# Side-chain substitutions in a nanobody against YabP

A protein surface built from β-strands and loops poses a mixed chemical problem: a binder must cover greasy side chains while replacing the hydrogen bonds that nearby polar groups lose when water is displaced. Here that surface belonged to YabP, a sporulation protein from Clostridia, and the binder was a nanobody. Every structure and outcome below was computed, and no binding was measured.

Target sequence (possibly a single domain): MEEKTQTVTIEQQKKITMTSVESVDSFSTQQITLTVEGGRAVITGDALKIVNFSKTNGNFAAEGKISGLKYLGKRDKLAKRLFR

Starting nanobody: QVQLVESGGGLVQAGGSLRLSCAASGNGIQYMEMGWYRQTPGSQRELVATIDVGEYAGAGNTNYVDSVKGRFTISGDNAKNTVYLQMSSLKPEDTAVYYCNLDALNFPRGRLTEYWGQGTQVTVSS

The predicted pose of the binder on its target:
């Protein structure tokens, strides 16, 4: 099976749409944190509002003033779990 | 407080039809996705069908488990915050408790929250 391709579209820094989103972990008017394959995606901005999310098809959309998108979290969580 | 009320279950002969309804109510939430799951005793709940119920362009996208494709249709009435499952060509293996499910956001901040109805029994006899 081919790996699903994630597509991200940002229109005029006011709307972001994303595919292959697994969950919405948290949100506020300034930040949205999502689970995606391999880690997390963090959207930053102002007056953010989630307008669509489906856990079954992975489609996500938000509106507001978009100031950034970053991907976090390679698969390095084992180091934290091994801390003694 | 969010409430989901299912109705429409019952006993039907194989090959028959039923229509399930689920009405959602609650303050301060934004509805994202609704759907139906089913469960038999001793098994985990399984997805049956979902529909996007948000207020965006493109709402209304659906998803079905393979075993019900072509036989079940999910639809929504956003004015009433209600979703329906039209079940046709019912088989004895469709016998289960059907649960309504809602994913919603508590605005303006928080996290996605999942809600469940109490379930409605569907029994398909041979």
């Amino acid at each position: 099976m081919e790996e699903k391709t994630q597509t991200v579209t940002i229109e005029q820094q006011k709307k972001i749409t994303m595919t292959s989103v697994e969950s919405v972990d948290s949100f506020s008017t300034q930040q949205i944190t999502l689970t995606v394959e391999g880690g997390r995606a963090v959207i930053t901005g102002d007056a953010l509002k989630i307008v669509n999310f489906s856990k079954t098809n992975g489609n996500f959309a938000a509106e507001g003033k978009i100031s950034g998108l970053k991907y976090l979290g390679k698969r390095d969580k084992l180091a934290k779990r091994l801390f003694r | 407080q969010v409430q989901l009320v299912e109705s429409g279950g019952g006993l039907v002969q194989a090959g028959g039809s039923l229509r399930l309804s689920c009405a959602a109510s609650g303050n301060g939430i934004q509805y994202m996705e609704m759907g139906w799951y089913r469960q038999t005793p001793g098994s985990q709940r399984e997805l049956v069908a979902t529909i996007d119920v948000g207020e965006y362009a493109g709402a209304g996208n659906t998803n079905y488990v393979d075993s019900v494709k072509g036989r079940f249709t999910i639809s929504g009435d956003n004015a009433k915050n209600t979703v329906y499952l039209q079940m046709s060509s019912l088989k004895p293996e469709d016998t289960a408790v059907y649960y309504c499910n809602l994913d919603a956001l508590n605005f303006p901040r928080g996290r996605l929250t999942e809600y469940w109805g109490q379930g409605t029994q569907v029994t398909v006899s041979s």

Residues are numbered sequentially along each chain, with no antibody numbering scheme. All substitutions were in the binder, and each trial was built on and compared with the best design so far. The starting design had no reliably predicted binding position.

## Trial 1: T50V and N101A

T50V in CDR2 and N101A in CDR3 were predicted to be deleterious. Both removed polar groups, but neither parent nor variant docked convincingly, so no contact could account for the decline.

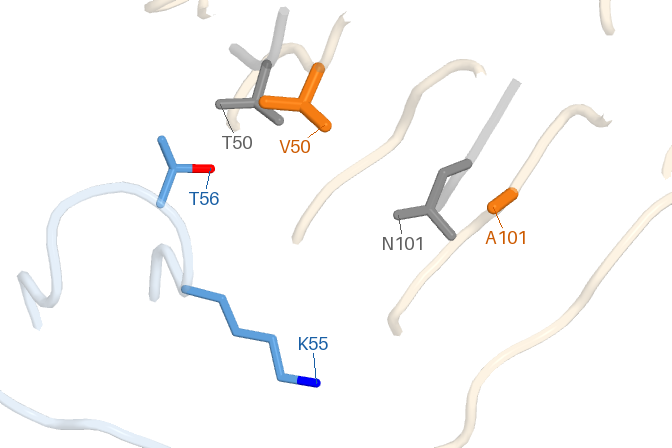
T50V and N101A are shown with target K55 and T56, with old side chains in gray, new ones in orange and target residues in blue. Here and below, any dashes link polar atoms that lie close in one sampled model; some don't hold up in repeat predictions, and the text doesn't count them.

## Trial 2: E33D and L105V

With E33D in CDR1 and L105V in CDR3, predicted affinity fell. Each shortened a side chain while preserving its acidic or aliphatic character. The binder's placement remained uncertain, leaving the result unexplained.

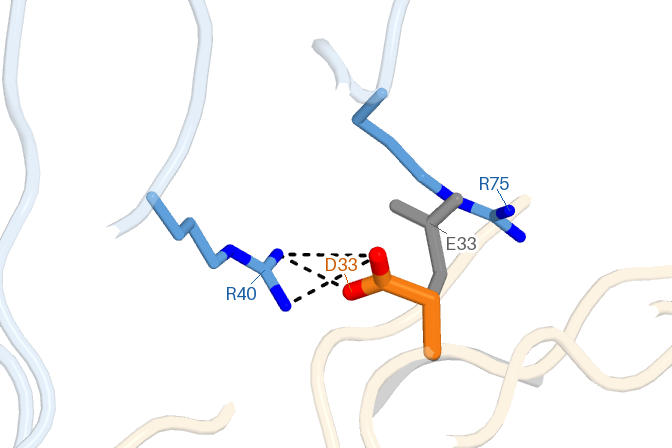
E33D is shown with target R40 and R75, with the old binder laid onto the new pose.

## Trial 3: Q30A and L112I

The modelled interface deteriorated with Q30A in CDR1 and L112I in CDR3. The first removed an amide and the second moved a branch closer to the backbone. Again there were no dependable contacts to interpret, and the starting design was retained.

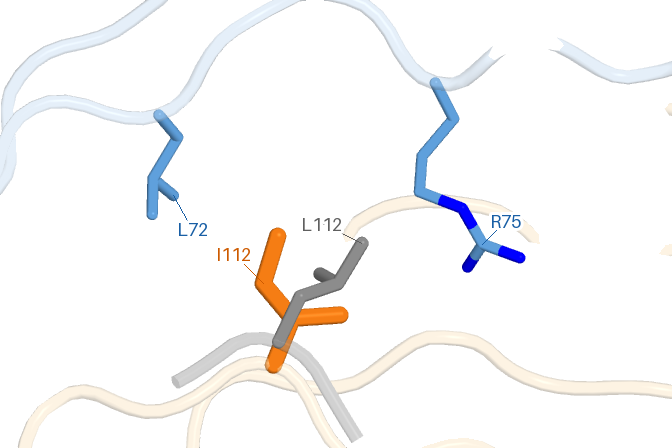
L112I is shown with target L72 and R75, with the old binder laid onto the new pose.

## Trial 4: M32L and N106D

M32L in CDR1 and N106D in CDR3 raised predicted affinity sharply, and both were carried forward. The binder now had a well-defined position, in which its L32 grazed target V51, N52 and F53 and its D106 brushed target F27. Such light contacts hardly explained the gain. A less flexible leucine or a new negative charge may have stabilized a suitable loop shape, but their contributions could not be separated.

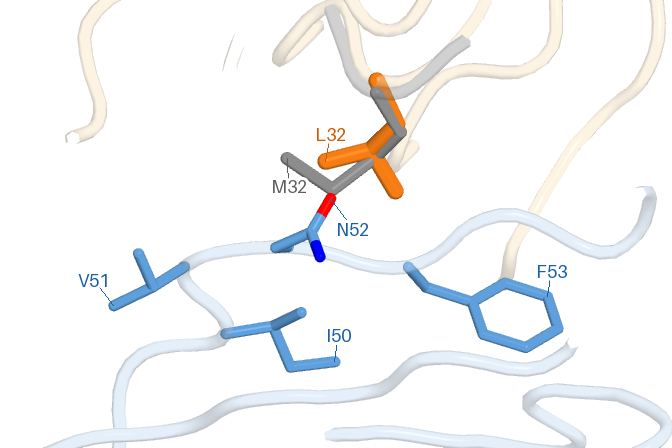
M32L is shown with target I50, V51, N52 and F53.

## Trial 5: T50Q and F107W

T50Q in CDR2 and F107W in CDR3 were predicted to be strongly deleterious. Binder T50 had lightly touched target T56, and binder F107 had rested against target F27. With both side chains enlarged, the pose became unreliable, perhaps because one or both no longer fitted.

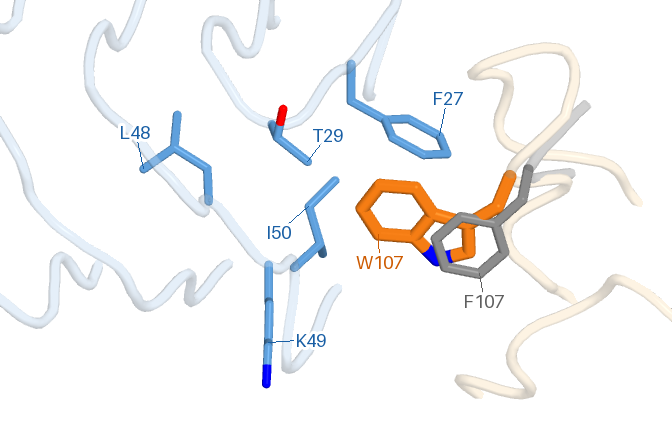
F107W is shown with target F27, T29, L48, K49 and I50.

## Trial 6: Y56R and D106E

Predicted affinity fell steeply with Y56R in CDR2 and D106E in CDR3. Binder Y56 had lain against target V51 and N52 and hydrogen-bonded to the latter, whereas binder D106 had only skimmed target F27. The variant had no trustworthy placement. Either the new positive charge or the longer acid could have been responsible.

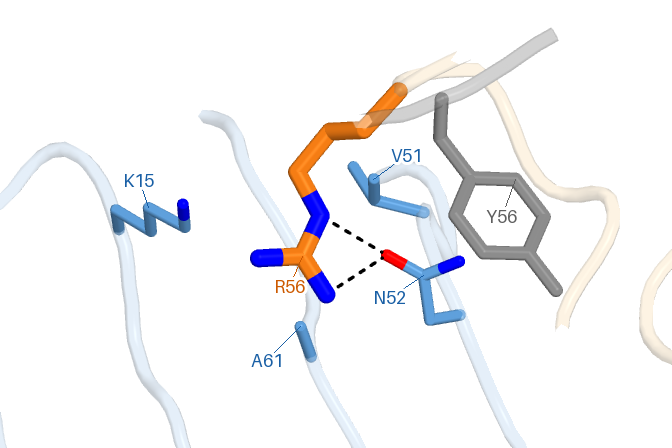
Y56R is shown with target K15, V51, N52 and A61.

## Trial 7: D106G and F107R

The modelled interface deteriorated greatly with D106G and F107R, both in CDR3. Glycine kept the marginal contact with target F27, but arginine made no persistent target contact where phenylalanine had packed against that ring. Binder R109 newly met target S28. Loss of aromatic packing was a plausible cause, although glycine may also have loosened the loop.

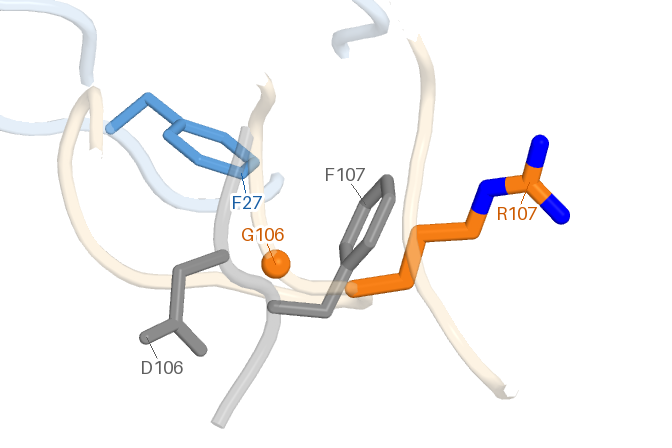
D106G and F107R are shown with target F27.

## Trial 8: L32I and D106E

L32I in CDR1 with D106E in CDR3 was predicted to be highly deleterious. The light contacts of binder L32 with target V51, N52 and F53, and of binder D106 with target F27, gave way to an uncertain pose. D106E had now accompanied this result twice, which made it suspect, although it was never tested alone.

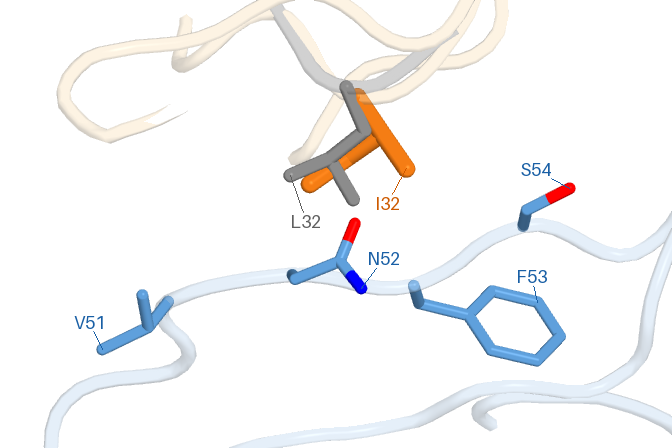
L32I is shown with target V51, N52, F53 and S54, with the variant laid onto the earlier design's pose.

## Trial 9: D103N and F107Y

The modelled interface improved with D103N and F107Y in CDR3, and both entered the best design so far. Binder N103 still lay against target K55 but lacked the salt bridge that aspartate had formed. Binder Y107 preserved the packing on target F27. An exposed salt bridge can be worth little once the cost of shedding water is paid, but the contacts did not reveal the source of the gain.

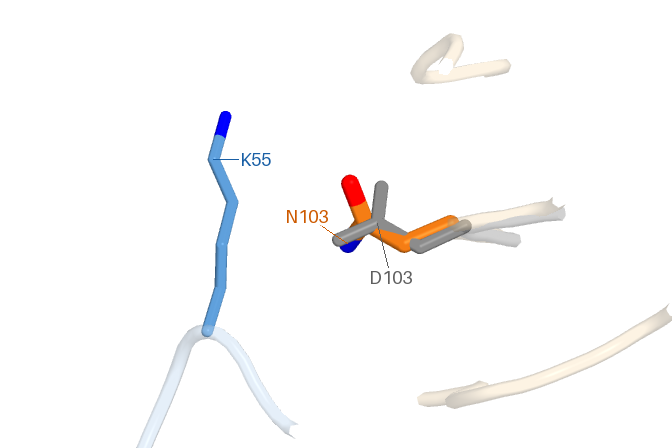
D103N is shown with target K55.

## Trial 10: Y31V and Y56D

Y31V in CDR1 and Y56D in CDR2 were predicted to be neutral and were not kept. Neither residue at binder position 31 engaged the target steadily. Binder D56 gave up tyrosine's contacts with target N52, kept its packing on V51, and added a backbone-to-backbone hydrogen bond with V51 and a salt bridge with target K15.

Elsewhere, binder L32 settled against target F53, binder E33 hydrogen-bonded to the target T56 backbone, and binder D52 to target S54. Binder Q30 lost its bond to the target I50 backbone. Gains and losses apparently balanced.

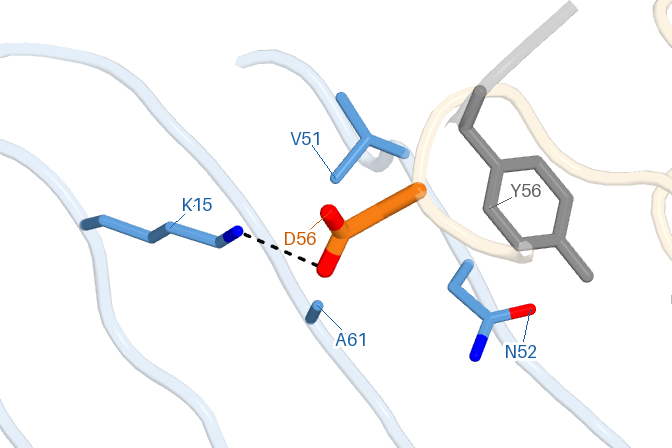
Y56D is shown with target K15, V51, N52 and A61.

## Trial 11: N103D and G110R

Predicted affinity was essentially unchanged by N103D and G110R in CDR3, and neither was adopted. Binder D103 restored the salt bridge with target K55. Binder R110 retained glycine's backbone-to-backbone hydrogen bond with target F27 and also packed against that residue. Unless opposing effects cancelled, neither added contact mattered much.

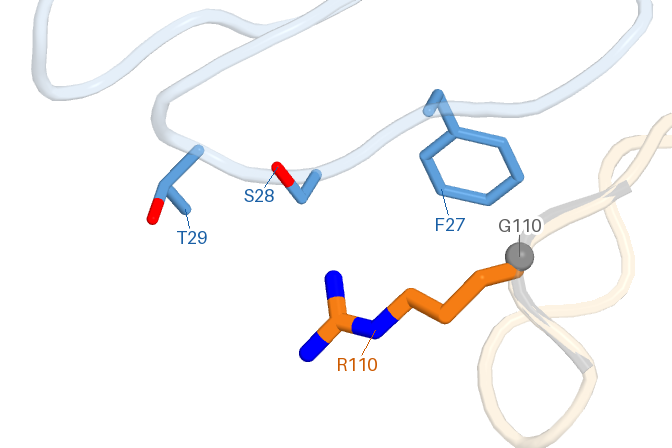
G110R is shown with target F27, S28 and T29.

## Trial 12: D106L and Y107D

D106L and Y107D in CDR3 caused a large fall in predicted affinity. Binder D106 had grazed target F27 and binder Y107 had packed on it, but the variant could not be placed with confidence. A small charged group is a poor partner for a phenyl ring, which offered one explanation; losing the aspartate at 106 offered another.

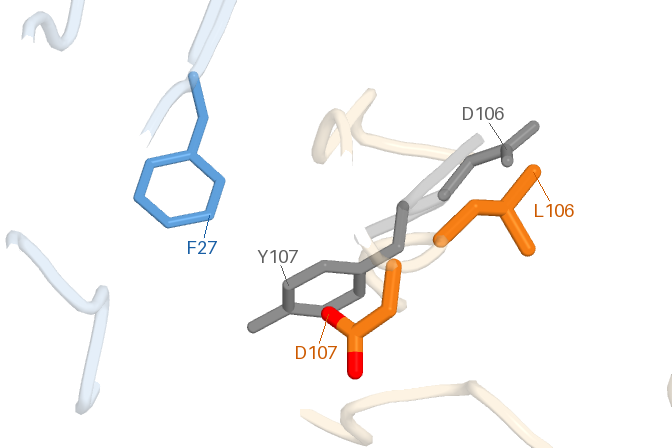
Y107D and D106L are shown with target F27.

## Trial 13: D52N and Y56G

D52N and Y56G in CDR2 were predicted to be beneficial, and the variant became the best design so far. Binder D52 had only brushed target N52, S54 and N57, whereas binder N52 hydrogen-bonded to target N52. Binder G56 lost tyrosine's packing and hydrogen bond, keeping just a slight touch on target V51.

The backbones of binder E55 and A57 also gained hydrogen bonds to target N52, and binder E33 gained one to the target T56 backbone. Glycine may have let the loop close around the target asparagine, while the new amide supplied a donor that aspartate lacked. Neither substitution was isolated.

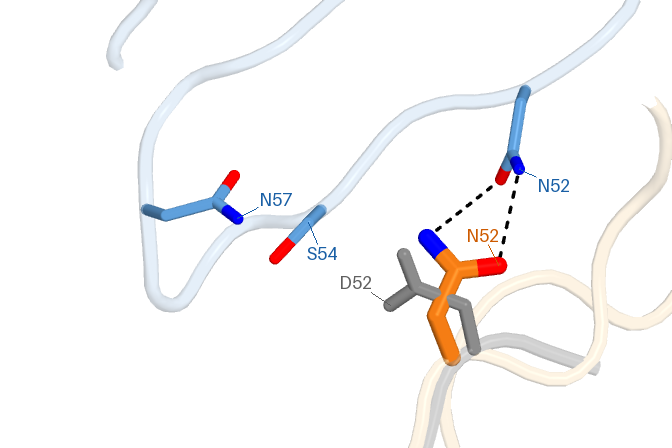
D52N is shown with target N52, S54 and N57.

## Trial 14: R111F and L112M

The modelled interface deteriorated with R111F and L112M in CDR3. Binder position 111 remained in slight contact with target D25, S26 and F27. Binder M112 kept leucine's packing on target V24 and F53 and extended to K55, while binder L32 gained packing on F53. These additions did not explain the decline; removing a positive charge near target D25 or introducing a more flexible side chain might have contributed.

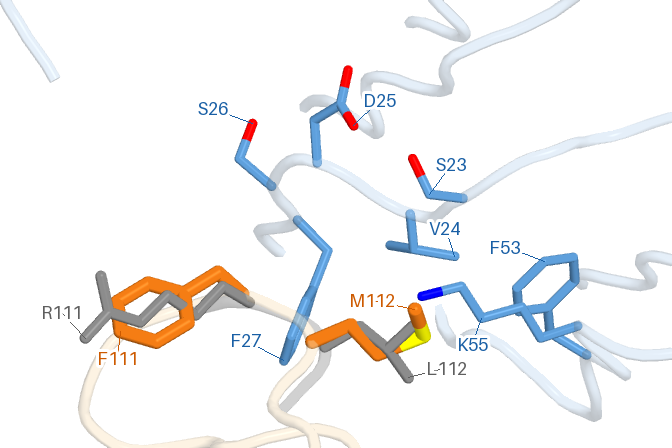
L112M and R111F are shown with target S23, V24, D25, S26, F27, F53 and K55.

## Trial 15: E55Y and L112F

Predicted affinity fell with E55Y in CDR2 and L112F in CDR3. Binder Y55 preserved the backbone hydrogen bond to target N52. Binder F112, like methionine, reached target K55 in addition to V24 and F53, but binder T50 lost its hydrogen bond to target T56. A longer side chain at 112 may have unsettled that end of the site, although an effect of E55Y could not be excluded.

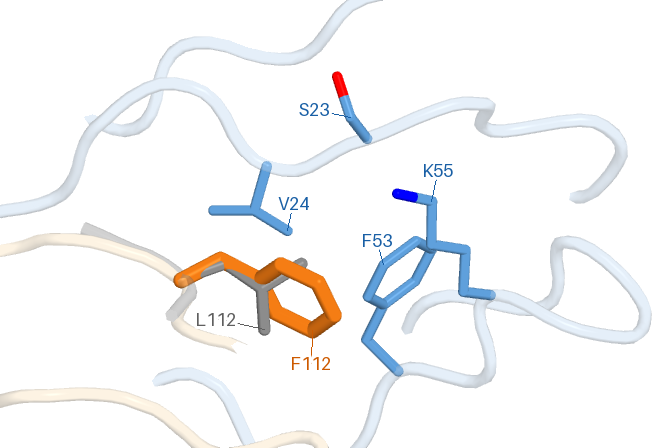
L112F is shown with target S23, V24, F53 and K55.

## Trial 16: E55V and G110K

E55V in CDR2 and G110K in CDR3 left the modelled interface about as good as before and were not retained. Binder V55 added packing on target V51 and kept the backbone bond to target N52, while binder K110 kept the backbone bond with target F27. Both positions bonded through the main chain, which probably explained their tolerance.

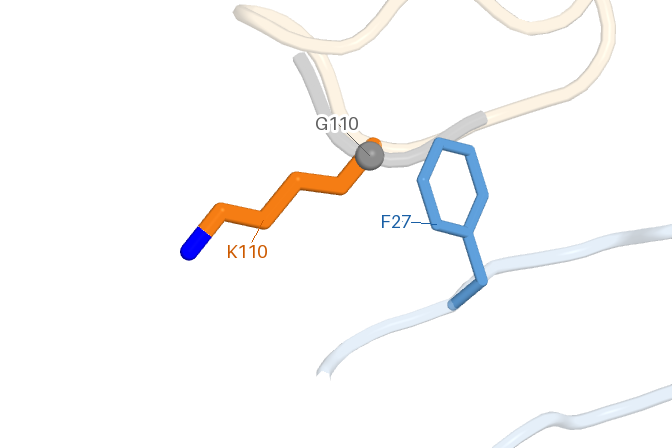
G110K is shown with target F27.

## Trial 17: N52H and Y107V

N52H in CDR2 and Y107V in CDR3 were predicted to be strongly deleterious. Binder H52 packed against target N52 without the former hydrogen bond, and binder V107 scarcely reached target F27. The bonds from binder E33 to the target T56 backbone and from the binder E55 backbone to target N52 also disappeared. Polar and aromatic contacts weakened together, so the loss could not be assigned to either.

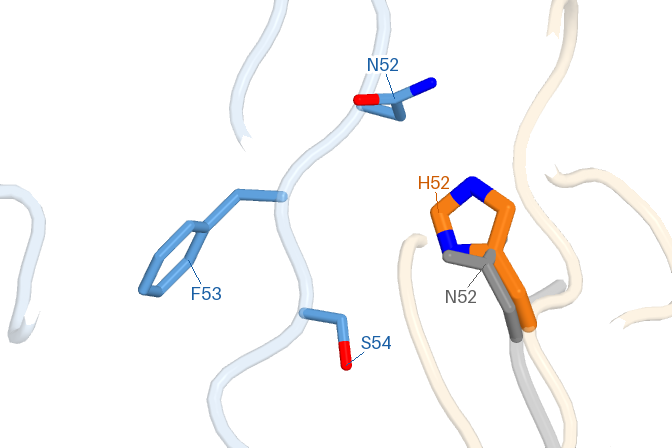
N52H is shown with target N52, F53 and S54.

## The resulting design

The best design overall came from trial 13 and carried M32L, D52N, Y56G, D103N, N106D and F107Y. Its interface was confidently modelled, and its predicted affinity was far above that of the start.

Final nanobody: QVQLVESGGGLVQAGGSLRLSCAASGNGIQYLEMGWYRQTPGSQRELVATINVGEGAGAGNTNYVDSVKGRFTISGDNAKNTVYLQMSSLKPEDTAVYYCNLNALDYPRGRLTEYWGQGTQVTVSS

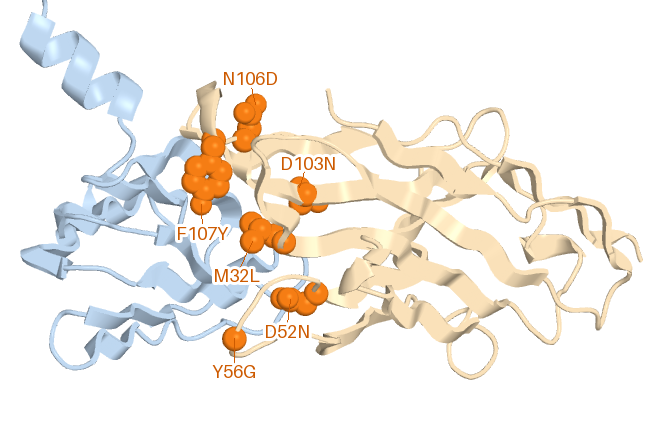
The whole final complex is shown with the target in pale blue, the binder in pale orange and side chains that differ from the start as orange spheres.

## What the predictions favored

The predictions favored hydrophobic cover from CDR3: binder L105 on target F27 and I50, phenylalanine or tyrosine at 107 on F27, and leucine at 112 on V24 and F53. Binder position 110 added a backbone bond to target F27 and tolerated glycine, arginine or lysine.

Along the polar part of the site, they favored hydrogen-bond partners. Target N52 was held by binder N52 and the backbones of binder E55 and A57, with glycine between them and binder L32 packed alongside. Binder E33 bonded to target S54, T56 and the backbones of K55 and T56. Binder T50 bonded to target T56, framework N63 packed against it, and binder Q30 bonded to the target I50 backbone.

The predictions argued against tryptophan or non-aromatic residues at binder position 107, histidine at 52, and replacing L32, D106 or L112. Added salt bridges to target K15 or K55 brought no net predicted benefit. Because substitutions were always made in pairs, each of these preferences remained an inference.